# Antibody Fv variants against a plasmid stabilization protein

The surface covered by this antibody Fv lies on a plasmid stabilization protein from Actinomycetes. It runs from a helix rich in acidic residues, across the following loop, to strands and loops bearing a tryptophan and several arginines. All structures and binding effects described here are computed, not measured.

Target sequence: MSYAIEITRPAEKFLDRLSKQQPSDAEAIEDTIEALASEPRPSGCTALKGYSGVWRVWVRGYRISYQVKDDKLIVLVLTISTRDDVYEVLRRYLGRR

Starting Fv: VH: QVQLQESGPGLVKPSETLSLTCTVSGFSISDYFSHWVRQAPGKGLEWLGVIDQDRTTSYNTPFTSRLTISVDTSKNQFSLKLSSVTAADTAVYYCARSDMYSIEHWGQGTLVTVSS VL: EIVLTQSPDFQSVTPKEKVTITCRASQSITSPLHWYQQKPDQSPKLLIKHTSKLASGIPSRFSGSGSGTDFTLTINSLEAEDAATYYCQQAQGKLWTFGQGTKLEIK

Here is the predicted structure of the unmutated complex.
């Protein structure tokens, strides 16, 4: 079963910047996002506390936060950030303070 | 440049504890998964376990009672302790770094012989 | 635990031949099936990640394919430097496992 991947504008911008500055890291993130299409809840993922239906995986020094919409077969990549600011970036996107 | 280097005694007596350290450079162990893998002479690779960025460990089933993997972030090192060793624990021990799925960097390996 | 069984255990091959190594999983694997090359007295080296993606610096004569429980590593036009032992590895489960290995020797 394969999910469609959708990426928010903030996550897309992060990837665009990263691909210019750290292309190997950007590739690792892209590979991980592609793998979510086949398995949206891999064994290394965690549920993000305080955000229902939001999952997180780690890639190198980065965090990918995403939603899984099983009824529509969509993985929505919400944010890509460094370890230290993941909650602030996600809070801004979801409007939660 | 990414480097991992195993260190520790090459000879351990039966019933004692095998203790190894992996020293890493070119990256922070806090950003990756840290693994131990071993290979008995003439045999295949055997995954021993991993410690992740949150200090959560997963150990291969035969080793859950004897294996401890730990991290010292101030020294950029992680360690293996395997208690109650026998001759069956004689192997080359590798430390390794992965992202979530695959091991992209390996140490050189160190042979540990368990013998009287 | 996901057991990986490779075939064959050993193969003696002539340069320029096409070589196929299989890896069979005891449970379905969605994508995280990887291949490593290990030459004598060396550490393993990642060849193929996520079933079919070449790792950085790996020659295009290597390819991977498969789905479900059946996976294949292919070497098109084998070279002498490809004499090595090859391992599949899965990261589908919490406990990672390797196949038992396939040793290739050059005639």

Residues are numbered sequentially along each chain, not by an antibody scheme, and binder residues are marked heavy or light. Each mutant is compared with the parent, the best design up to that point.

## CDR-L2, CDR-H2 and CDR-H1

As a variant of the starting design, light K53T is predicted to be a weaker binder. The mutation removes a positive charge from CDR-L2. Neither design can be placed reliably on the target, so no particular contact explains the loss, and the lysine stays.

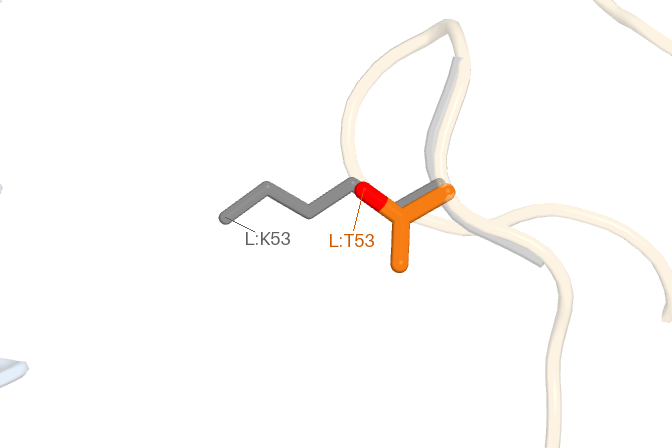
Light K53T, with the parent overlaid on the mutant's pose and no target residue near enough to draw; close-ups show the old side chain in gray, the new in orange and target residues in blue. Dashes in these pictures mark polar contacts in a single prediction; some don't hold up in repeat predictions, and the text doesn't count them.

Heavy Q53F, in CDR-H2, weakens predicted binding. An aromatic ring replaces a polar amide, giving up side-chain hydrogen bonding for bulk. The binding geometry is uncertain before and after, leaving the cause open, and the mutation is dropped.

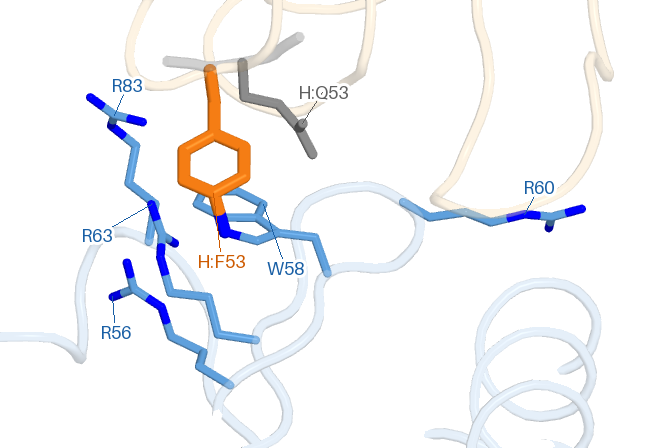
Heavy Q53F with target R56, W58, R60, R63 and R83.

Following heavy Y32D, the Fv is expected to bind less tightly. This CDR-H1 position exchanges a broad ring for a short acidic group. Again there is no dependable pose to interpret, and the starting design remains the parent.

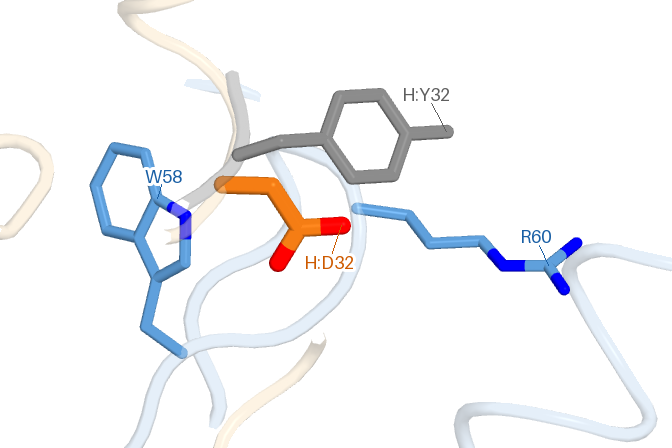
Heavy Y32D with target W58 and R60.

The heavy F33A mutant is predicted to bind far more avidly than the parent. The Fv now adopts a defined pose, although the CDR-H1 alanine makes no consistent target contact in this model. The benefit plausibly comes from removing a ring that obstructs the approach or distorts the neighboring loops. This mutant becomes the parent.

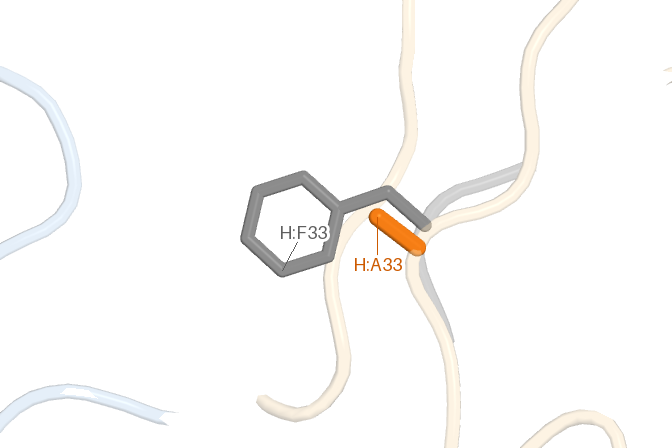
Heavy F33A, with no target residue near enough to draw.

## Light-chain loops along the target helix and adjoining loop

Once light S31N and light G93H are introduced together, the modelled interaction strengthens. In CDR-L1, position 31 trades a glancing contact with target A35 for one with target E39. In CDR-L3, position 93 only grazes target S43 as either residue.

The clearer changes lie elsewhere. Light T30 stops packing against target S38 but hydrogen-bonds to it through the backbone, and also bonds to target E39. Target R60 loses a salt bridge with heavy E104 and a backbone hydrogen bond with heavy Q53, and now lies near the like charge of heavy R97. The new light-chain bonds may outweigh these costs, but neither mutation can be credited alone. Both are carried forward.

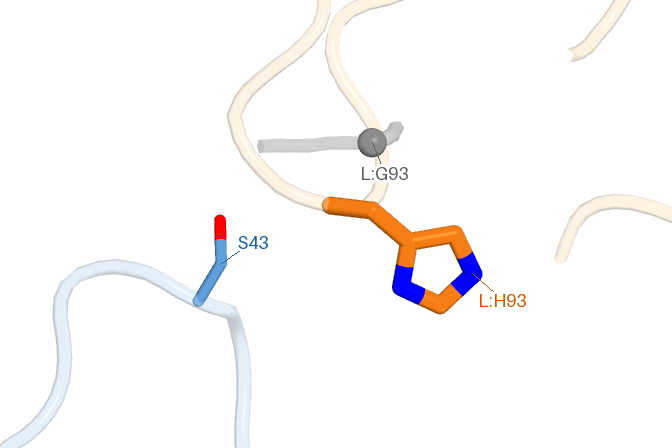
Light G93H with target S43.

Benchmarked against the parent, light N31E ranks higher for predicted binding. Where asparagine merely brushes target E39, glutamate lies against target E39 and P42 and hydrogen-bonds to the backbone of target S43. Heavy D54 also gains a salt bridge with target R56. The longer side chain probably brings an acceptor within reach of the loop backbone, a gain that appears to offset placing two acids together. Light E31 is retained.

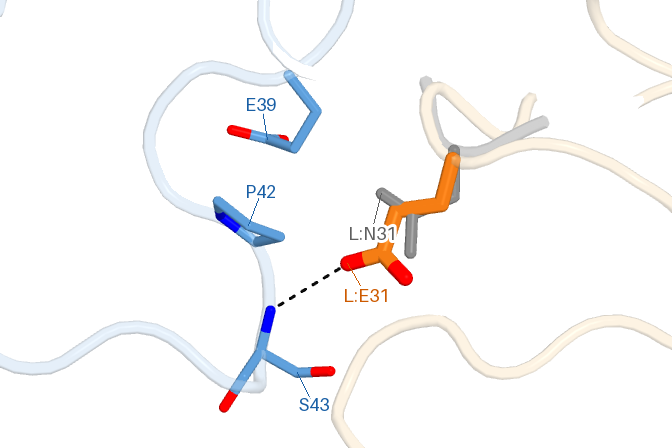
Light N31E with target E39, P42 and S43.

As a variant of this new parent, light E31Y is a far weaker binder in the prediction. The complex no longer has a reliable pose once the glutamate, with its packing and its bond to target S43, is replaced. A rigid aromatic ring may be unable to fit against this loop and reproduce that bond. Glutamate stays.

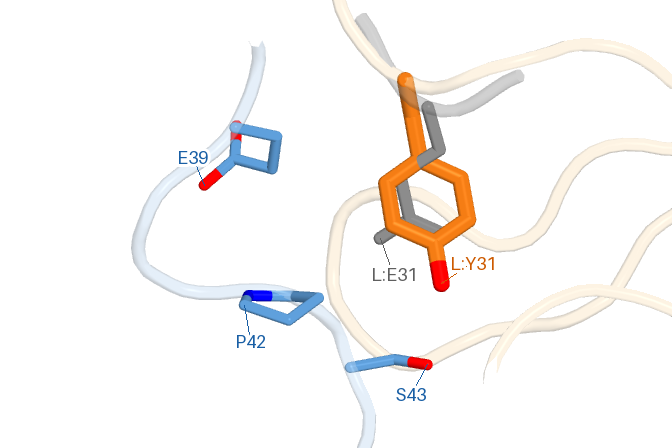
Light E31Y with target E39, P42 and S43.

Light K53E, in CDR-L2, greatly weakens computed binding. The parent's lysine rests against target D31 and forms salt bridges with target D31 and E34, whereas the mutant cannot be placed with confidence. Charge reversal probably turns attraction to the acidic helix into repulsion. A need for positive charge would also fit the earlier threonine result. The mutation is not kept.

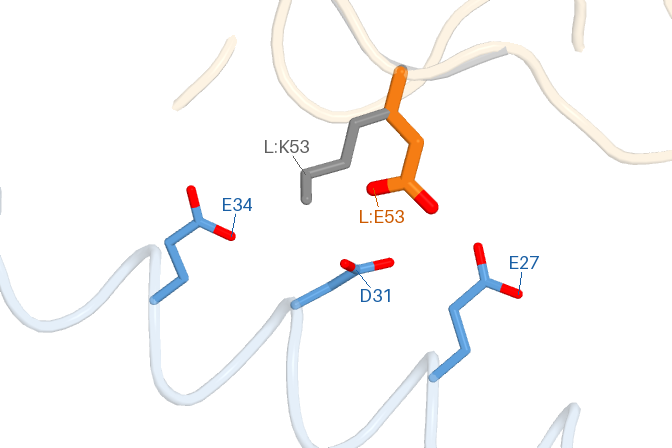
Light K53E overlaid on the parent's pose, with target E27, D31 and E34.

## CDR-H3 and the neighboring light-chain contacts

Following heavy M100S, the Fv is expected to hold the target less tightly. The CDR-H3 methionine nestles against target P42, G44 and V57, while serine instead hydrogen-bonds to the backbone of target W58. Further hydrogen bonds link the backbones of heavy D31 and target G61, and heavy Q53 to the backbone of target R60. These polar gains apparently fail to repay the lost nonpolar packing, and methionine is kept.

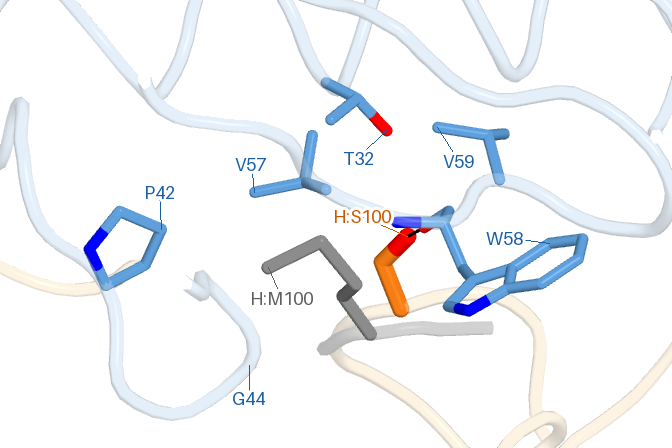
Heavy M100S with target T32, P42, G44, V57, W58 and V59.

The light H50G mutant is predicted to bind far less avidly than the parent. The CDR-L2 histidine leans on target D31, and glycine has no lasting contact. The same two hydrogen bonds to target G61 and R60 appear, again without rescuing the mutant. Removing the ring probably leaves a gap beside the helix, and glycine may also loosen the loop that carries light K53. The parent is unchanged.

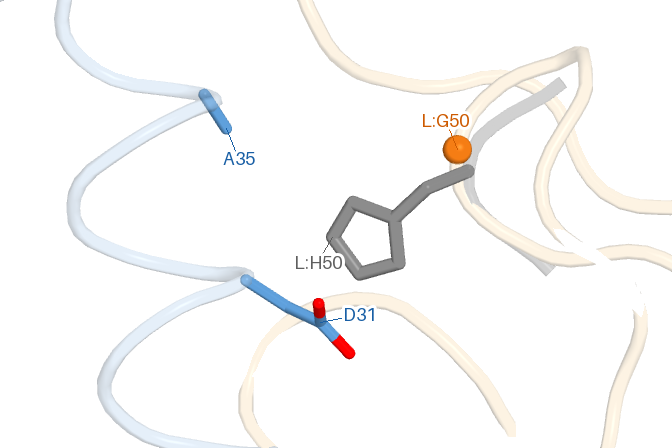
Light H50G with target D31 and A35.

Once heavy E104D is introduced into CDR-H3, the computed interaction strengthens. In the current parent's model, the glutamate forms a salt bridge with target R60, while the shorter aspartate has no persistent target contact. Packing of heavy D31 against target G61 and the salt bridge between heavy D54 and target R56 also disappear. These losses do not explain the improvement. The mutant becomes the parent.

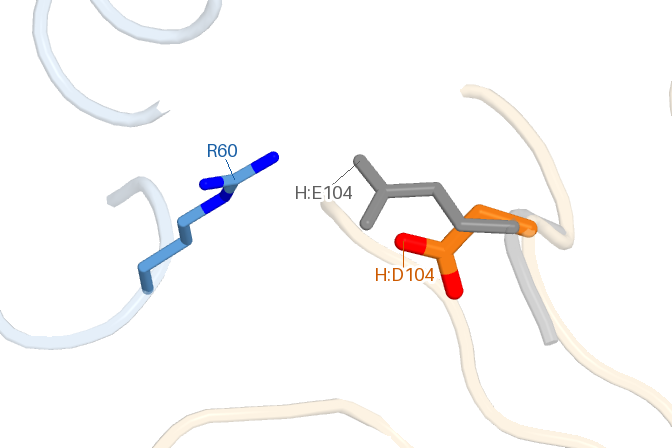
Heavy E104D with target R60.

Benchmarked against that parent, light P32Y ranks far lower for predicted binding. The CDR-L1 proline sits against target A35, whereas tyrosine meets target E39 and P42, and the Fv shifts on the target. Heavy D54 gains packing and a hydrogen bond with target W58, but heavy A33 and M100 lose their packing against that tryptophan, as does heavy D31 against target R60. The large ring seems to displace the binder, with costs that reach the heavy chain. Proline stays.

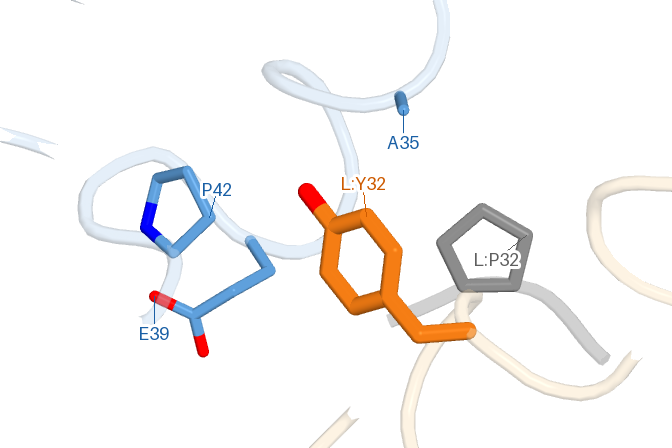
Light P32Y with target A35, E39 and P42.

## Contacts with the target loops and helix face

As a variant of the parent, light T30S is predicted to be about equally effective. Serine preserves both the backbone hydrogen bond to target S38 and the hydrogen bond to target E39, losing only the packing against the latter. The threonine methyl group therefore seems to add little at this CDR-L1 position. The parent keeps threonine.

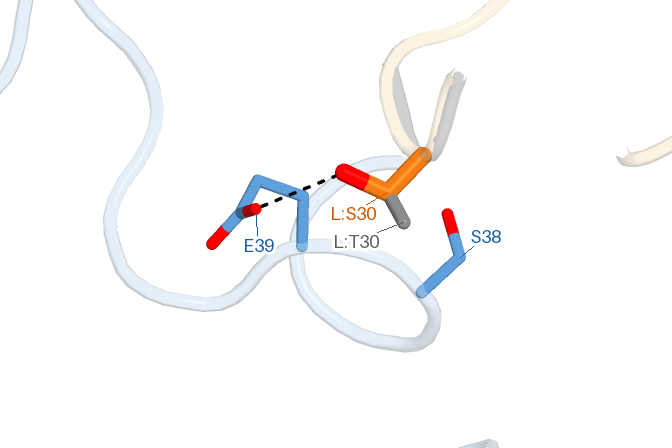
Light T30S with target S38 and E39.

Heavy S30L, in CDR-H1, leaves modelled binding essentially as it is. A backbone hydrogen bond to target R83 gives way to a marginal contact with the same residue, suggesting that little depends on this bond. The mutation is not carried forward.

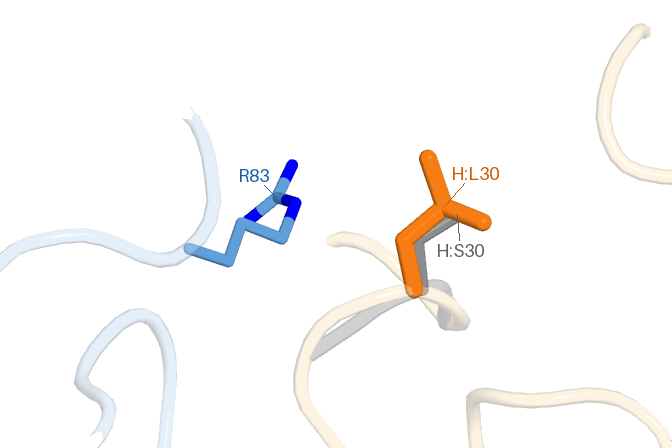
Heavy S30L with target R83.

Following heavy D99Y and light K53H together, the Fv is expected to bind far less tightly. In the parent, heavy D99 in CDR-H3 only skims target W58, while light K53 pairs with target D31 and E34. The double mutant has no well-defined pose. Histidine is shorter than lysine and mostly neutral, so losing the salt bridges is a plausible cause, consistent with the other substitutions there. The bulky tyrosine could also contribute, and the two effects cannot be separated. Neither mutation is kept.

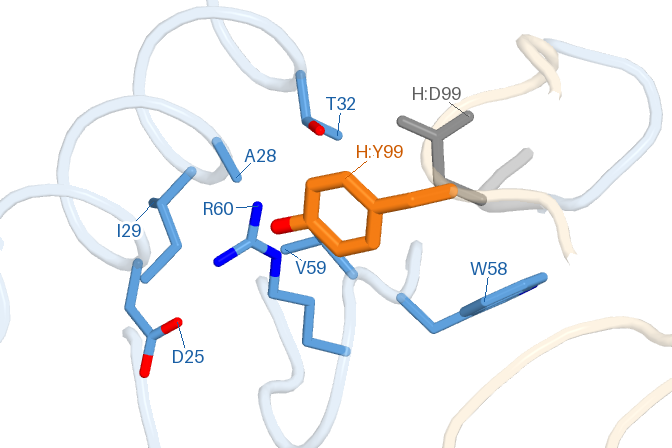
Heavy D99Y overlaid on the parent's pose, with target residues including T32, W58, V59 and R60.

The heavy Y101F mutant is predicted to bind about as well as the parent. Either ring at this CDR-H3 position covers target T32, A35 and P42, which suggests that the hydroxyl is dispensable. New hydrogen bonds from heavy Q53 to target R63 and from the light K94 backbone to target S43 bring no evident net benefit. Tyrosine remains.

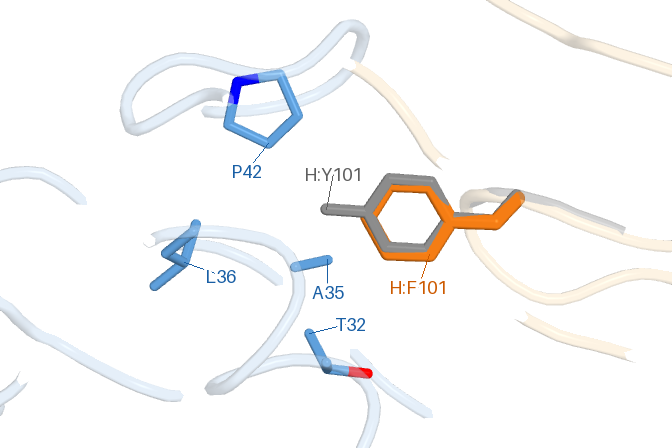
Heavy Y101F with target T32, A35, L36 and P42.

## The interface as a whole

The best design of the series carries heavy F33A and E104D with light S31E (by way of asparagine) and G93H. It ranks far above the starting Fv for predicted binding, and its interface is modelled with confidence.

Final Fv: VH: QVQLQESGPGLVKPSETLSLTCTVSGFSISDYASHWVRQAPGKGLEWLGVIDQDRTTSYNTPFTSRLTISVDTSKNQFSLKLSSVTAADTAVYYCARSDMYSIDHWGQGTLVTVSS VL: EIVLTQSPDFQSVTPKEKVTITCRASQSITEPLHWYQQKPDQSPKLLIKHTSKLASGIPSRFSGSGSGTDFTLTINSLEAEDAATYYCQQAQHKLWTFGQGTKLEIK

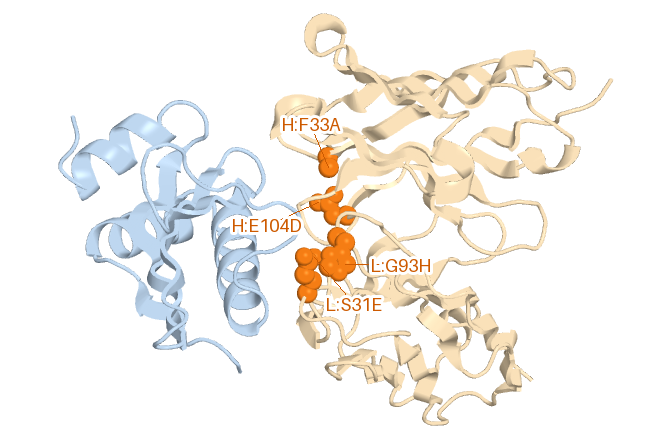
The final complex, with the target in pale blue, the binder in pale orange and side chains that differ from the start as orange spheres.

Along the acidic helix, the predictions favor positive charge supported by close packing. Light K53 forms salt bridges with target D31 and E34, and the ring of light H50 rests on target D31. Light K49, a framework residue not varied here, pairs with target E27 and D31. Where the helix meets the following loop, the favored residues are a compact proline at light 32, a glutamate at light 31 that reaches target S43, and either threonine or serine at light 30.

From the heavy chain, the predictions favor a long nonpolar side chain at position 100, lying against target P42, G44, V57 and W58. Tyrosine and phenylalanine serve about equally at heavy 101. Small alanine is strongly preferred to phenylalanine at heavy 33, which touches target W58 in the final model. Aspartate is preferred to glutamate at heavy 104, for reasons the contacts leave unclear. Heavy Y32 and Q53 both meet target R60 and are favored over aspartate and phenylalanine respectively, though those comparisons come from designs with uncertain poses. Heavy 30 tolerates leucine.

The predictions disfavor removing or reversing the charge at light 53, placing bulky tyrosine at light 31 or 32, and cutting back the packing side chains at light 50 or heavy 100, even when new hydrogen bonds form elsewhere.